Substitutions in a minibinder against a TfoX/Sxy family protein

The target was a TfoX/Sxy family protein from Pseudomonadota.

Target sequence, possibly a single domain: MSVSREFLDWVLELLAPLGAVAARRMFGGYGLFLDGLMFAIVVDDVVWFKTDSQNRERFVSIGEPPFTYQRNGKPAQLNFYRAPDEAFDAPHTLKPWARSAFEAALRASRAKSAPRPRKAVD

Starting binder sequence: MENYTKEEIENVKILLYKFKDKAKKELGLKPSEPLSEEQREEIYEWVSWMSDDEELVRELFDKVFNQ

A model of the two together, with the target as the first chain:
Amino acid sequence: MSVSREFLDWVLELLAPLGAVAARRMFGGYGLFLDGLMFAIVVDDVVWFKTDSQNRERFVSIGEPPFTYQRNGKPAQLNFYRAPDEAFDAPHTLKPWARSAFEAALRASRAKSAPRPRKAVD
Amino acid sequence: MENYTKEEIENVKILLYKFKDKAKKELGLKPSEPLSEEQREEIYEWVSWMSDDEELVRELFDKVFNQ
Repeated sequence: MSVSREFLDWVLELLAPLGAVAARRMFGGYGLFLDGLMFAIVVDDVVWFKTDSQNRERFVSIGEPPFTYQRNGKPAQLNFYRAPDEAFDAPHTLKPWARSAFEAALRASRAKSAPRPRKAVD
Repeated sequence: MENYTKEEIENVKILLYKFKDKAKKELGLKPSEPLSEEQREEIYEWVSWMSDDEELVRELFDKVFNQ
């Protein structure tokens, strides 16, 4: 299934208070970007917000699933969780969820920029 | 791949293969038909964003797409 343009436009409108959110096409859906960082994906008219250890429990605690792929019966999970339906009631209800995802994207970006510590050869 | 767990490696491999298969299906390519350089680079970029580990993706990419 593809993402309807109508759904995508509606999501972007609700996200406007977060900032200048841009959608980029990917195979099977869209990535949503703010300040050059991907903080969400849209697949099959579902929004999945980026998570890390700091915001994941907010989604888990209300029963939202992670985005997963399977290949040959083996699952792989992404660090993206389904946006709660209630978040889409208004821009102000969506904004805290979207901001938490953007903050996770910022943390991931900072980790990539920092030198990785290497284990010393003992 | 000295700094990666087996699970981390497998997760990125699954993602790369899944996007390779997805791309061929969406483009109407036979399984034996290669993706273009541009199409492979698109997959590289998306998996790097989705996994948060461009270094691991780079190390596994050629194995997945040069088989």

All structures and effects of sequence changes described here were computed, not measured.

Step 1. Asn11→Gln/Asp52→Met/Asp53→Glu was made in the starting binder, where Asn11 rested on target Ala76, and Asp52 and Asp53 formed salt bridges with target Lys50 and Arg116, respectively. The combination was predicted to weaken binding greatly. The variant could not be placed reliably on the target and was dropped. Losing the charge at position 52 may have contributed, but this step could not separate the substitutions.

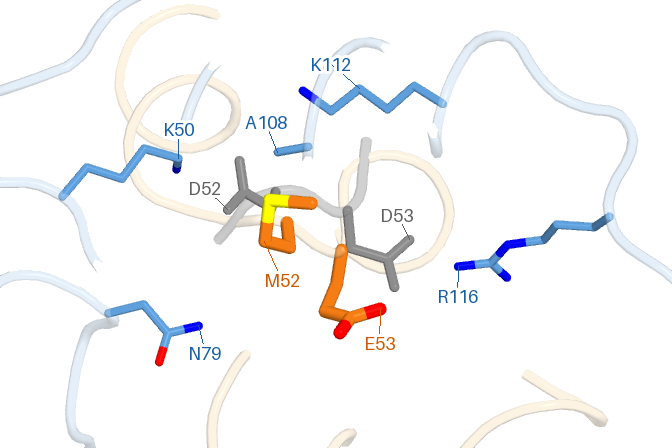
Asp52→Met/Asp53→Glu overlaid on the earlier pose near target Lys50, Lys112 and Arg116, with old side chains gray, new ones orange and target residues blue. Only one of the repeated predictions is pictured each time, with dashes for its possible hydrogen bonds; the text counts only contacts that most of the models share.

Step 2. Glu2→Ser/Lys18→Tyr/Ala23→Leu changed a loop residue with no lasting contact, a lysine against target Tyr69 and an alanine against target Phe27. The computed verdict was inconsequential, so the starting sequence remained the working design. Tyr18 still met target Tyr69, while Leu23 only grazed target Phe27. Contacts gained by binder Met50 and Asp52 may have offset those lost by Phe19 and Glu26.

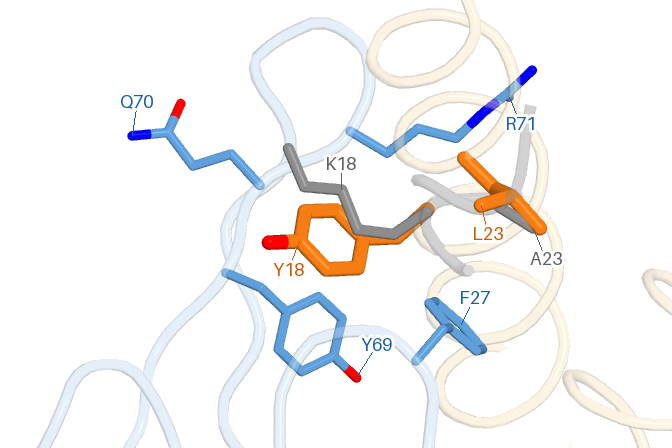
Lys18→Tyr/Ala23→Leu with target Phe27, Tyr69, Gln70 and Arg71.

Step 3. Ile14→Trp/Leu27→Met/Trp49→Met altered the binder's first and second helices. Ile14 had lain against target Lys74 and Ala76, Leu27 had brushed target Phe27, and Trp49 had covered target Phe33, Leu37 and Met38. For predicted binding, the set was highly detrimental and was discarded. No dependable complex emerged, so crowding by Trp14 and reduced coverage by Met49 were only possibilities.

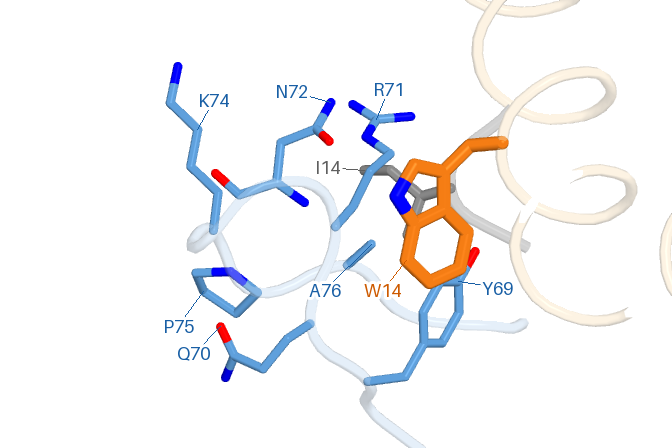
Ile14→Trp with target Tyr69, Arg71, Lys74 and Ala76.

Step 4. Asp53→Asn removed the charge from a binder loop residue that had paired with target Arg116. The predicted call was enhanced binding, and the variant became the working design. Asn53 lightly touched target Lys112, and binder Gln39 settled against target Phe27. These contacts did not readily explain why giving up a salt bridge helped, although a neutral amide may have suited the loop better.

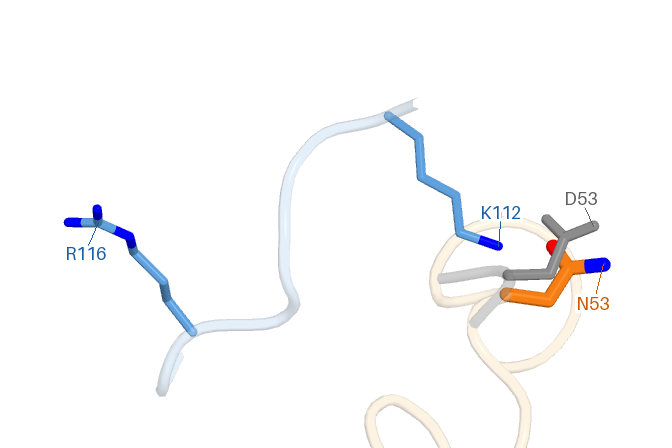
Asp53→Asn with target Lys112 and Arg116.

Step 5. Tyr17→Glu/Lys18→Gln/Asp52→Gln came next. Tyr17 had leaned on target Arg71, Lys18 had met target Tyr69 and hydrogen-bonded to the backbone of target Gln70, and Asp52 had paired with target Lys50 while touching target Lys112. The substitutions sharply weakened modelled binding and were not kept. With no trustworthy placement of the binder, the loss of any of these interactions could have been responsible.

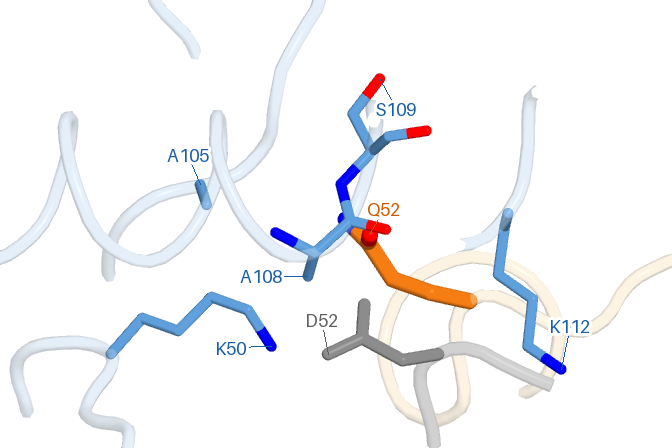
Asp52→Gln with target Lys50, Ala108 and Lys112.

Step 6. Leu15→Val shortened a first-helix side chain that sat against target Tyr69 and Leu78. The predicted verdict was detrimental, and leucine stayed. Valine kept the same partners, binder Met50 gained target Tyr69 and Phe80, and binder Gln39 lost its packing with target Phe27. Valine probably filled the space less well, and its branching near the backbone is less favorable in a helix.

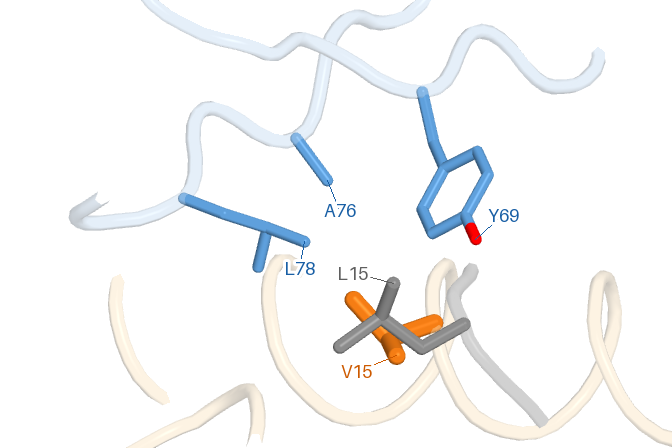
Leu15→Val with target Tyr69, Ala76 and Leu78.

Step 7. Phe19→Met/Tyr44→Phe/Met50→Leu exchanged largely nonpolar side chains. Phe19 had contacted target Met26 and Tyr69, Tyr44 had skimmed target Arg118, and Met50 had rested on target Leu78. For predicted binding, the combination was beneficial, and it joined Asn53 in the working design. Met19 now met target Phe27, Phe44 had no persistent partner, and Leu50 reached target Met38 and Ile41 as well as Leu78. A better fit to that hydrophobic patch was plausible, but no single substitution could be credited.

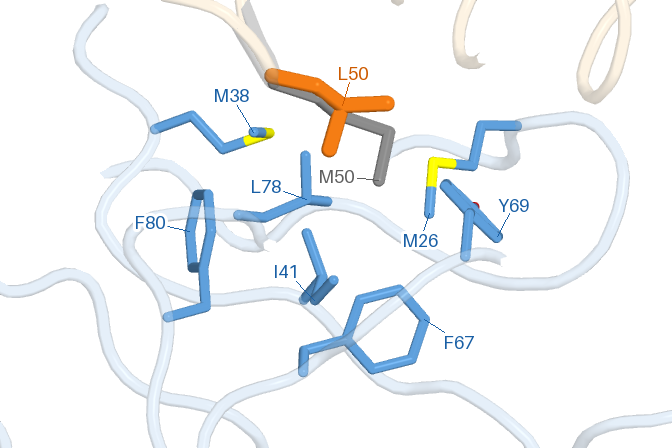
Met50→Leu with target Met38, Ile41, Leu78 and their neighbors.

Step 8. Asn11→Asp placed a negative charge where the binder's amide had rested on target Ala76. The prediction was reduced binding, so Asn11 was retained. Asp11 scarcely reached that alanine, and binder Lys22 lost contact with target Tyr69. A carboxylate is harder to strip of water than an amide, which may have made it a poor neighbor for a nonpolar residue.

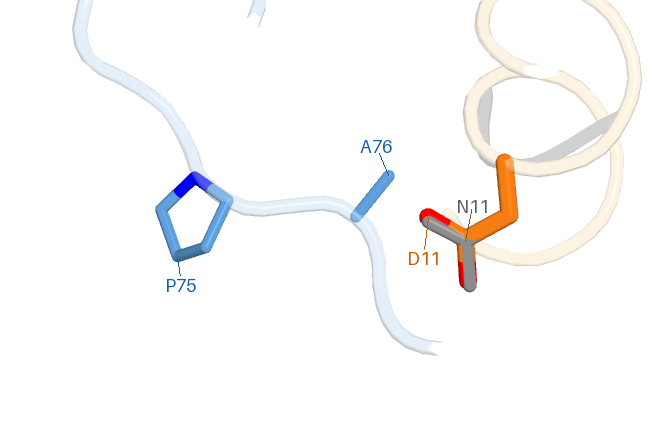
Asn11→Asp with target Pro75 and Ala76.

Step 9. Asn11→Asp/Lys18→Asn/Val57→Thr repeated the change beside target Ala76, shortened the lysine that engaged target Tyr69 and Gln70, and altered a valine with no regular target contact. Together they were expected to weaken binding and were set aside. Asp11 again made only marginal contact, Asn18 kept target Tyr69 but lost the backbone hydrogen bond, and binder Asp52 no longer packed against target Lys112. Since Asp11 had been unfavorable alone, it could have accounted for the result.

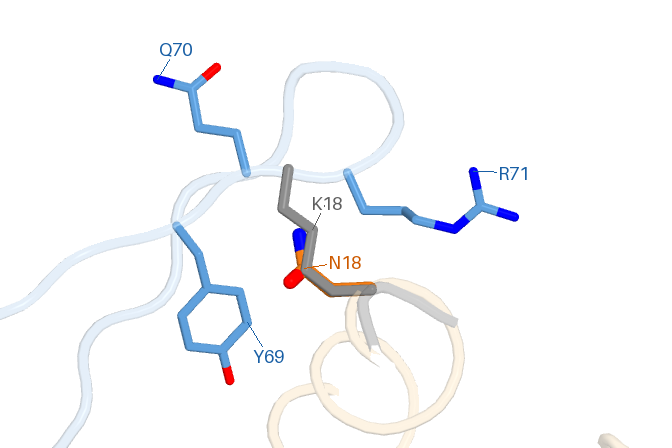
Lys18→Asn with target Tyr69, Gln70 and Arg71.

Step 10. Glu2→Tyr/Asn3→Glu/Glu26→Val changed the binder's opening loop and first helix. Glu2 had lacked a stable partner, Asn3 had grazed target Arg116, and Glu26 had formed a salt bridge with target Arg25 while lying against target Phe27. The computed verdict was severely detrimental, and the working design stood. No reliable arrangement was found, leaving the cause unresolved.

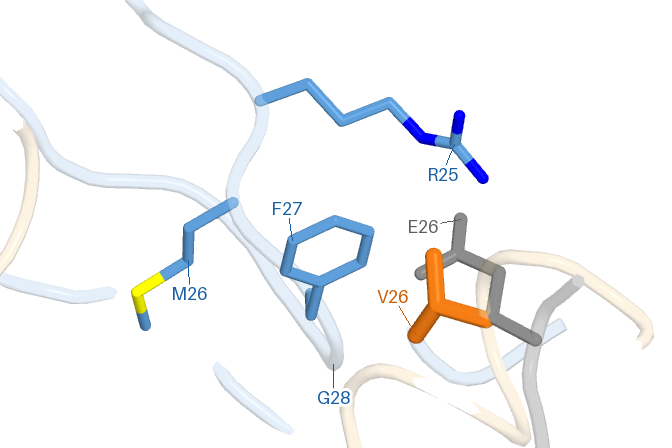
Glu26→Val overlaid on the earlier pose near target Arg25, Met26, Phe27 and Gly28.

Step 11. Trp46→Val replaced a second-helix ring system that spread across target Arg24, Arg25, Met26, Gly31, Phe33 and Met38. For modelled binding, this was strongly detrimental, and tryptophan stayed. Of those target residues, valine reached only Met26, although binder Leu50 gained target Phe80. The broad, flat indole apparently covered a surface that a small branched side chain could not, despite being hydrophobic too.

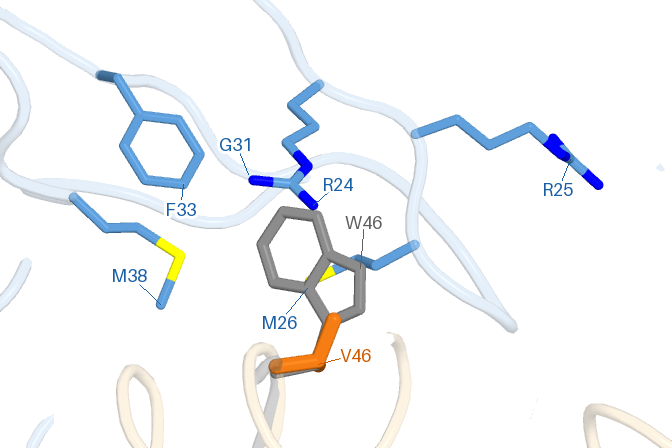
Trp46→Val with target Arg24, Arg25, Met26, Gly31, Phe33 and Met38.

Step 12. Asp52→Thr neutralized a binder loop residue that by now formed salt bridges with target Lys50 and Lys112. The predicted call was greatly reduced binding, so aspartate was kept. Thr52 merely brushed target Asn79. Binder Glu54 picked up target Lys112, while target Tyr69 exchanged binder Lys18 and Lys22 for Asn11 and Ile14. This rearrangement suggested that the carboxylate between the target lysines had helped position the whole binder.

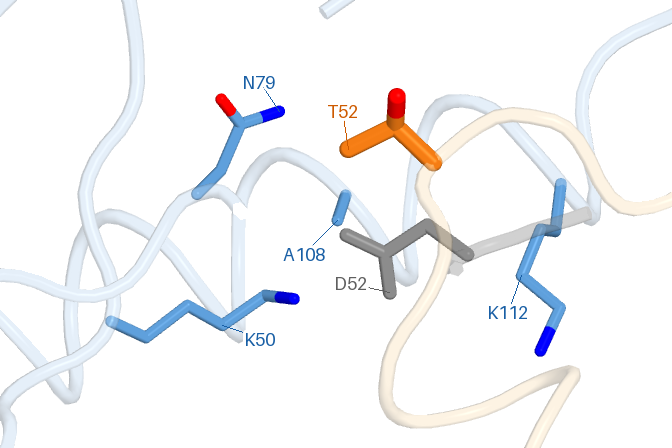
Asp52→Thr with target Lys50, Asn79, Ala108 and Lys112.

Step 13. Gln39→Asn shortened a second-helix amide that only just reached target Phe27. It left predicted binding essentially unchanged and was not adopted. Asn39 sat more firmly on that ring, while binder Glu26 lost its salt bridge with target Arg25. The changes may have cancelled, or neither may have mattered much.

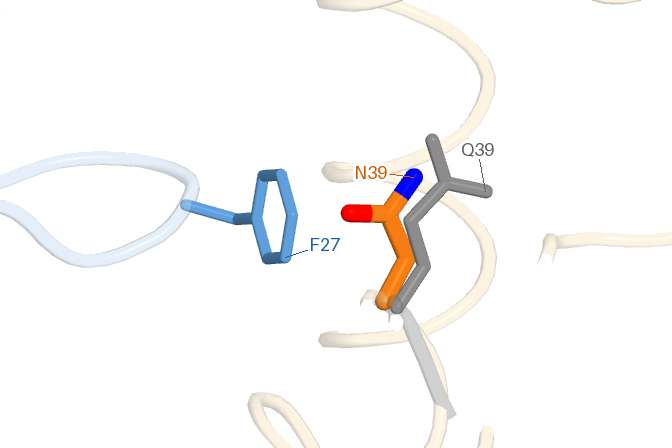
Gln39→Asn with target Phe27.

Step 14. Trp49→Glu put an acid in place of the binder ring covering target Phe33, Leu37 and Met38. The modelled verdict was detrimental, and the variant was dropped. Glu49 retained only target Met38, although binder Leu15 gained target Ala76. A charged side chain was probably a poor cover for this nonpolar patch.

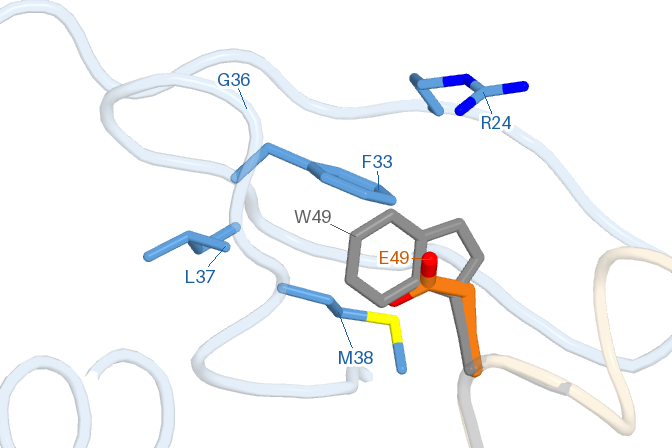
Trp49→Glu with target Phe33, Leu37 and Met38.

Step 15. Trp49→Ser replaced the same ring over target Phe33, Leu37 and Met38 with a small, uncharged polar group. For predicted binding, this was detrimental, and Trp49 again remained. Serine made only glancing contact with target Met38 and Lys50, while binder Leu50 gained target Phe80. Lost hydrophobic coverage, more than charge, seemed the common explanation for serine and glutamate.

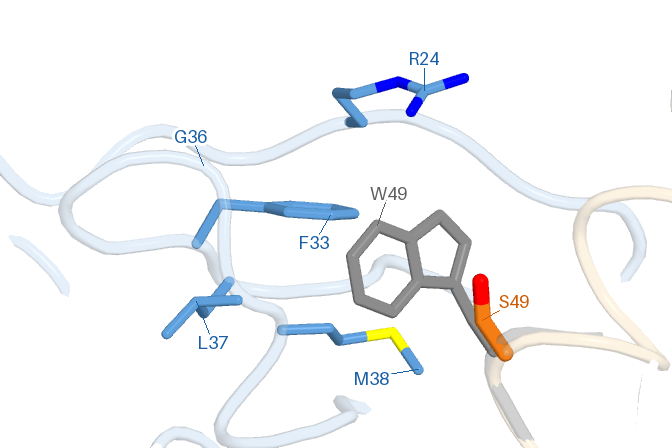
Trp49→Ser with target Phe33, Leu37 and Met38.

Step 16. Glu55→Tyr exchanged a third-helix acid, paired with target Arg116, for an aromatic residue. The prediction showed no appreciable effect on binding, and glutamate stayed. Tyr55 lay against target Pro117 instead. The salt bridge may have been worth little, as exposed ones often are, or the ring's contact with proline may have compensated.

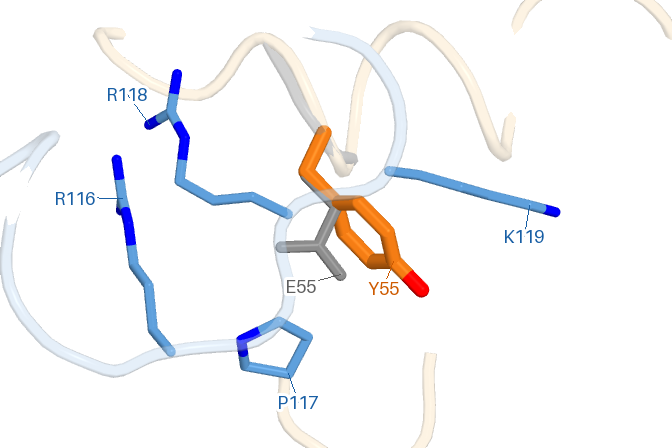
Glu55→Tyr with target Arg116, Pro117, Arg118 and Lys119.

Step 17. Glu37→Lys/Gln39→Asn/Trp49→Leu altered the binder's second helix. Glu37 had made no lasting contact, Gln39 had skimmed target Phe27, and Trp49 had covered target Phe33, Leu37 and Met38. The set left computed binding about the same and was not carried forward. Asn39 rested on target Phe27, and Leu49 kept target Phe33 and Met38, though binder Leu50 and Asp52 lost packing with target Met38 and Lys112, respectively. Leucine seemed to preserve coverage that glutamate and serine could not, but it was not tested alone.

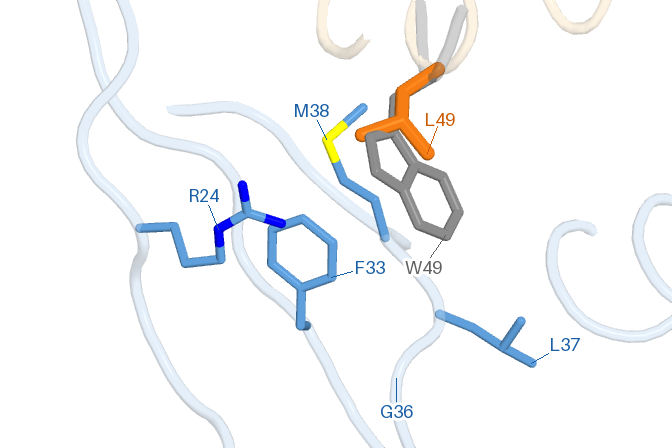
Trp49→Leu with target Phe33, Leu37 and Met38.

Step 18. Ile14→Arg/Leu15→Gly/Asp21→Ile changed the binder's first helix. Ile14 had nestled against target Arg71, Lys74 and Ala76, Leu15 had met target Tyr69 and Leu78, and Asp21 had no regular partner. The predicted call was drastically reduced binding, and the variant was discarded. No credible complex was obtained. Arginine may have been repelled by the basic target residues, and glycine may have removed packing and loosened the helix, but neither effect was isolated.

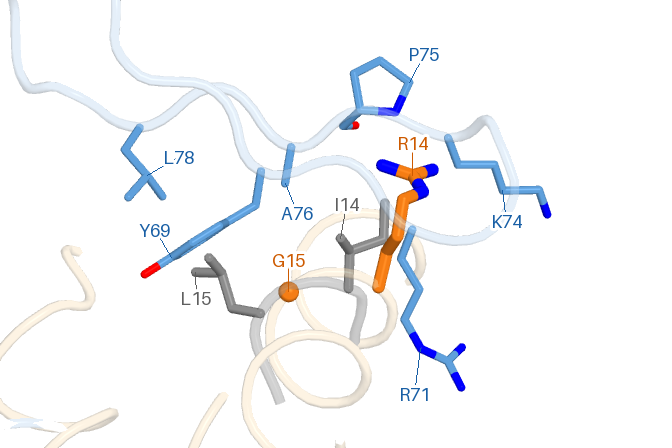
Ile14→Arg/Leu15→Gly overlaid on the earlier pose near target Tyr69, Arg71, Lys74, Ala76 and Leu78.

The best design overall carried Phe19→Met/Tyr44→Phe/Met50→Leu/Asp53→Asn, from steps 4 and 7. Its interface was modelled with confidence, and it was predicted to bind far better than the starting design.

Final binder sequence: MENYTKEEIENVKILLYKMKDKAKKELGLKPSEPLSEEQREEIFEWVSWLSDNEELVRELFDKVFNQ

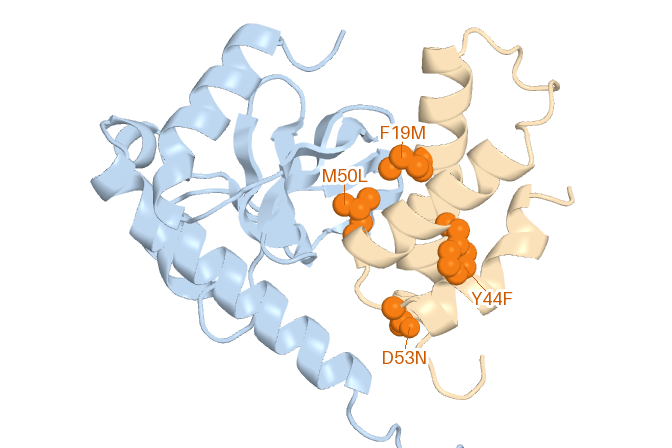
The whole final complex, with the target pale blue, the binder pale orange and the side chains that differ from the start as orange spheres.

The predictions most clearly favored a broad aromatic side chain at binder position 46, spread over the target surface around Met26 and Phe33, and an aspartate at binder position 52, between target Lys50 and Lys112. Binder position 49 appeared to need a sizeable hydrophobic residue over target Phe33 and Met38, either tryptophan or possibly leucine. On the binder's first helix, leucine was preferred to valine at position 15, against target Tyr69 and Leu78, and neutral asparagine to aspartate at position 11, beside target Ala76. Asparagine was also preferred to aspartate at binder position 53. Binder Met19, Phe44 and Leu50 were favored as a group, with Met19 against target Phe27 and Leu50 against target Met38, Ile41 and Leu78.

The predictions argued against shrinking binder Trp46 or Leu15, neutralizing Asp52, making position 49 polar or placing an acid at position 11. Binder positions 39 and 55 tolerated the substitutions tried, and salt bridges to target Arg116 appeared dispensable.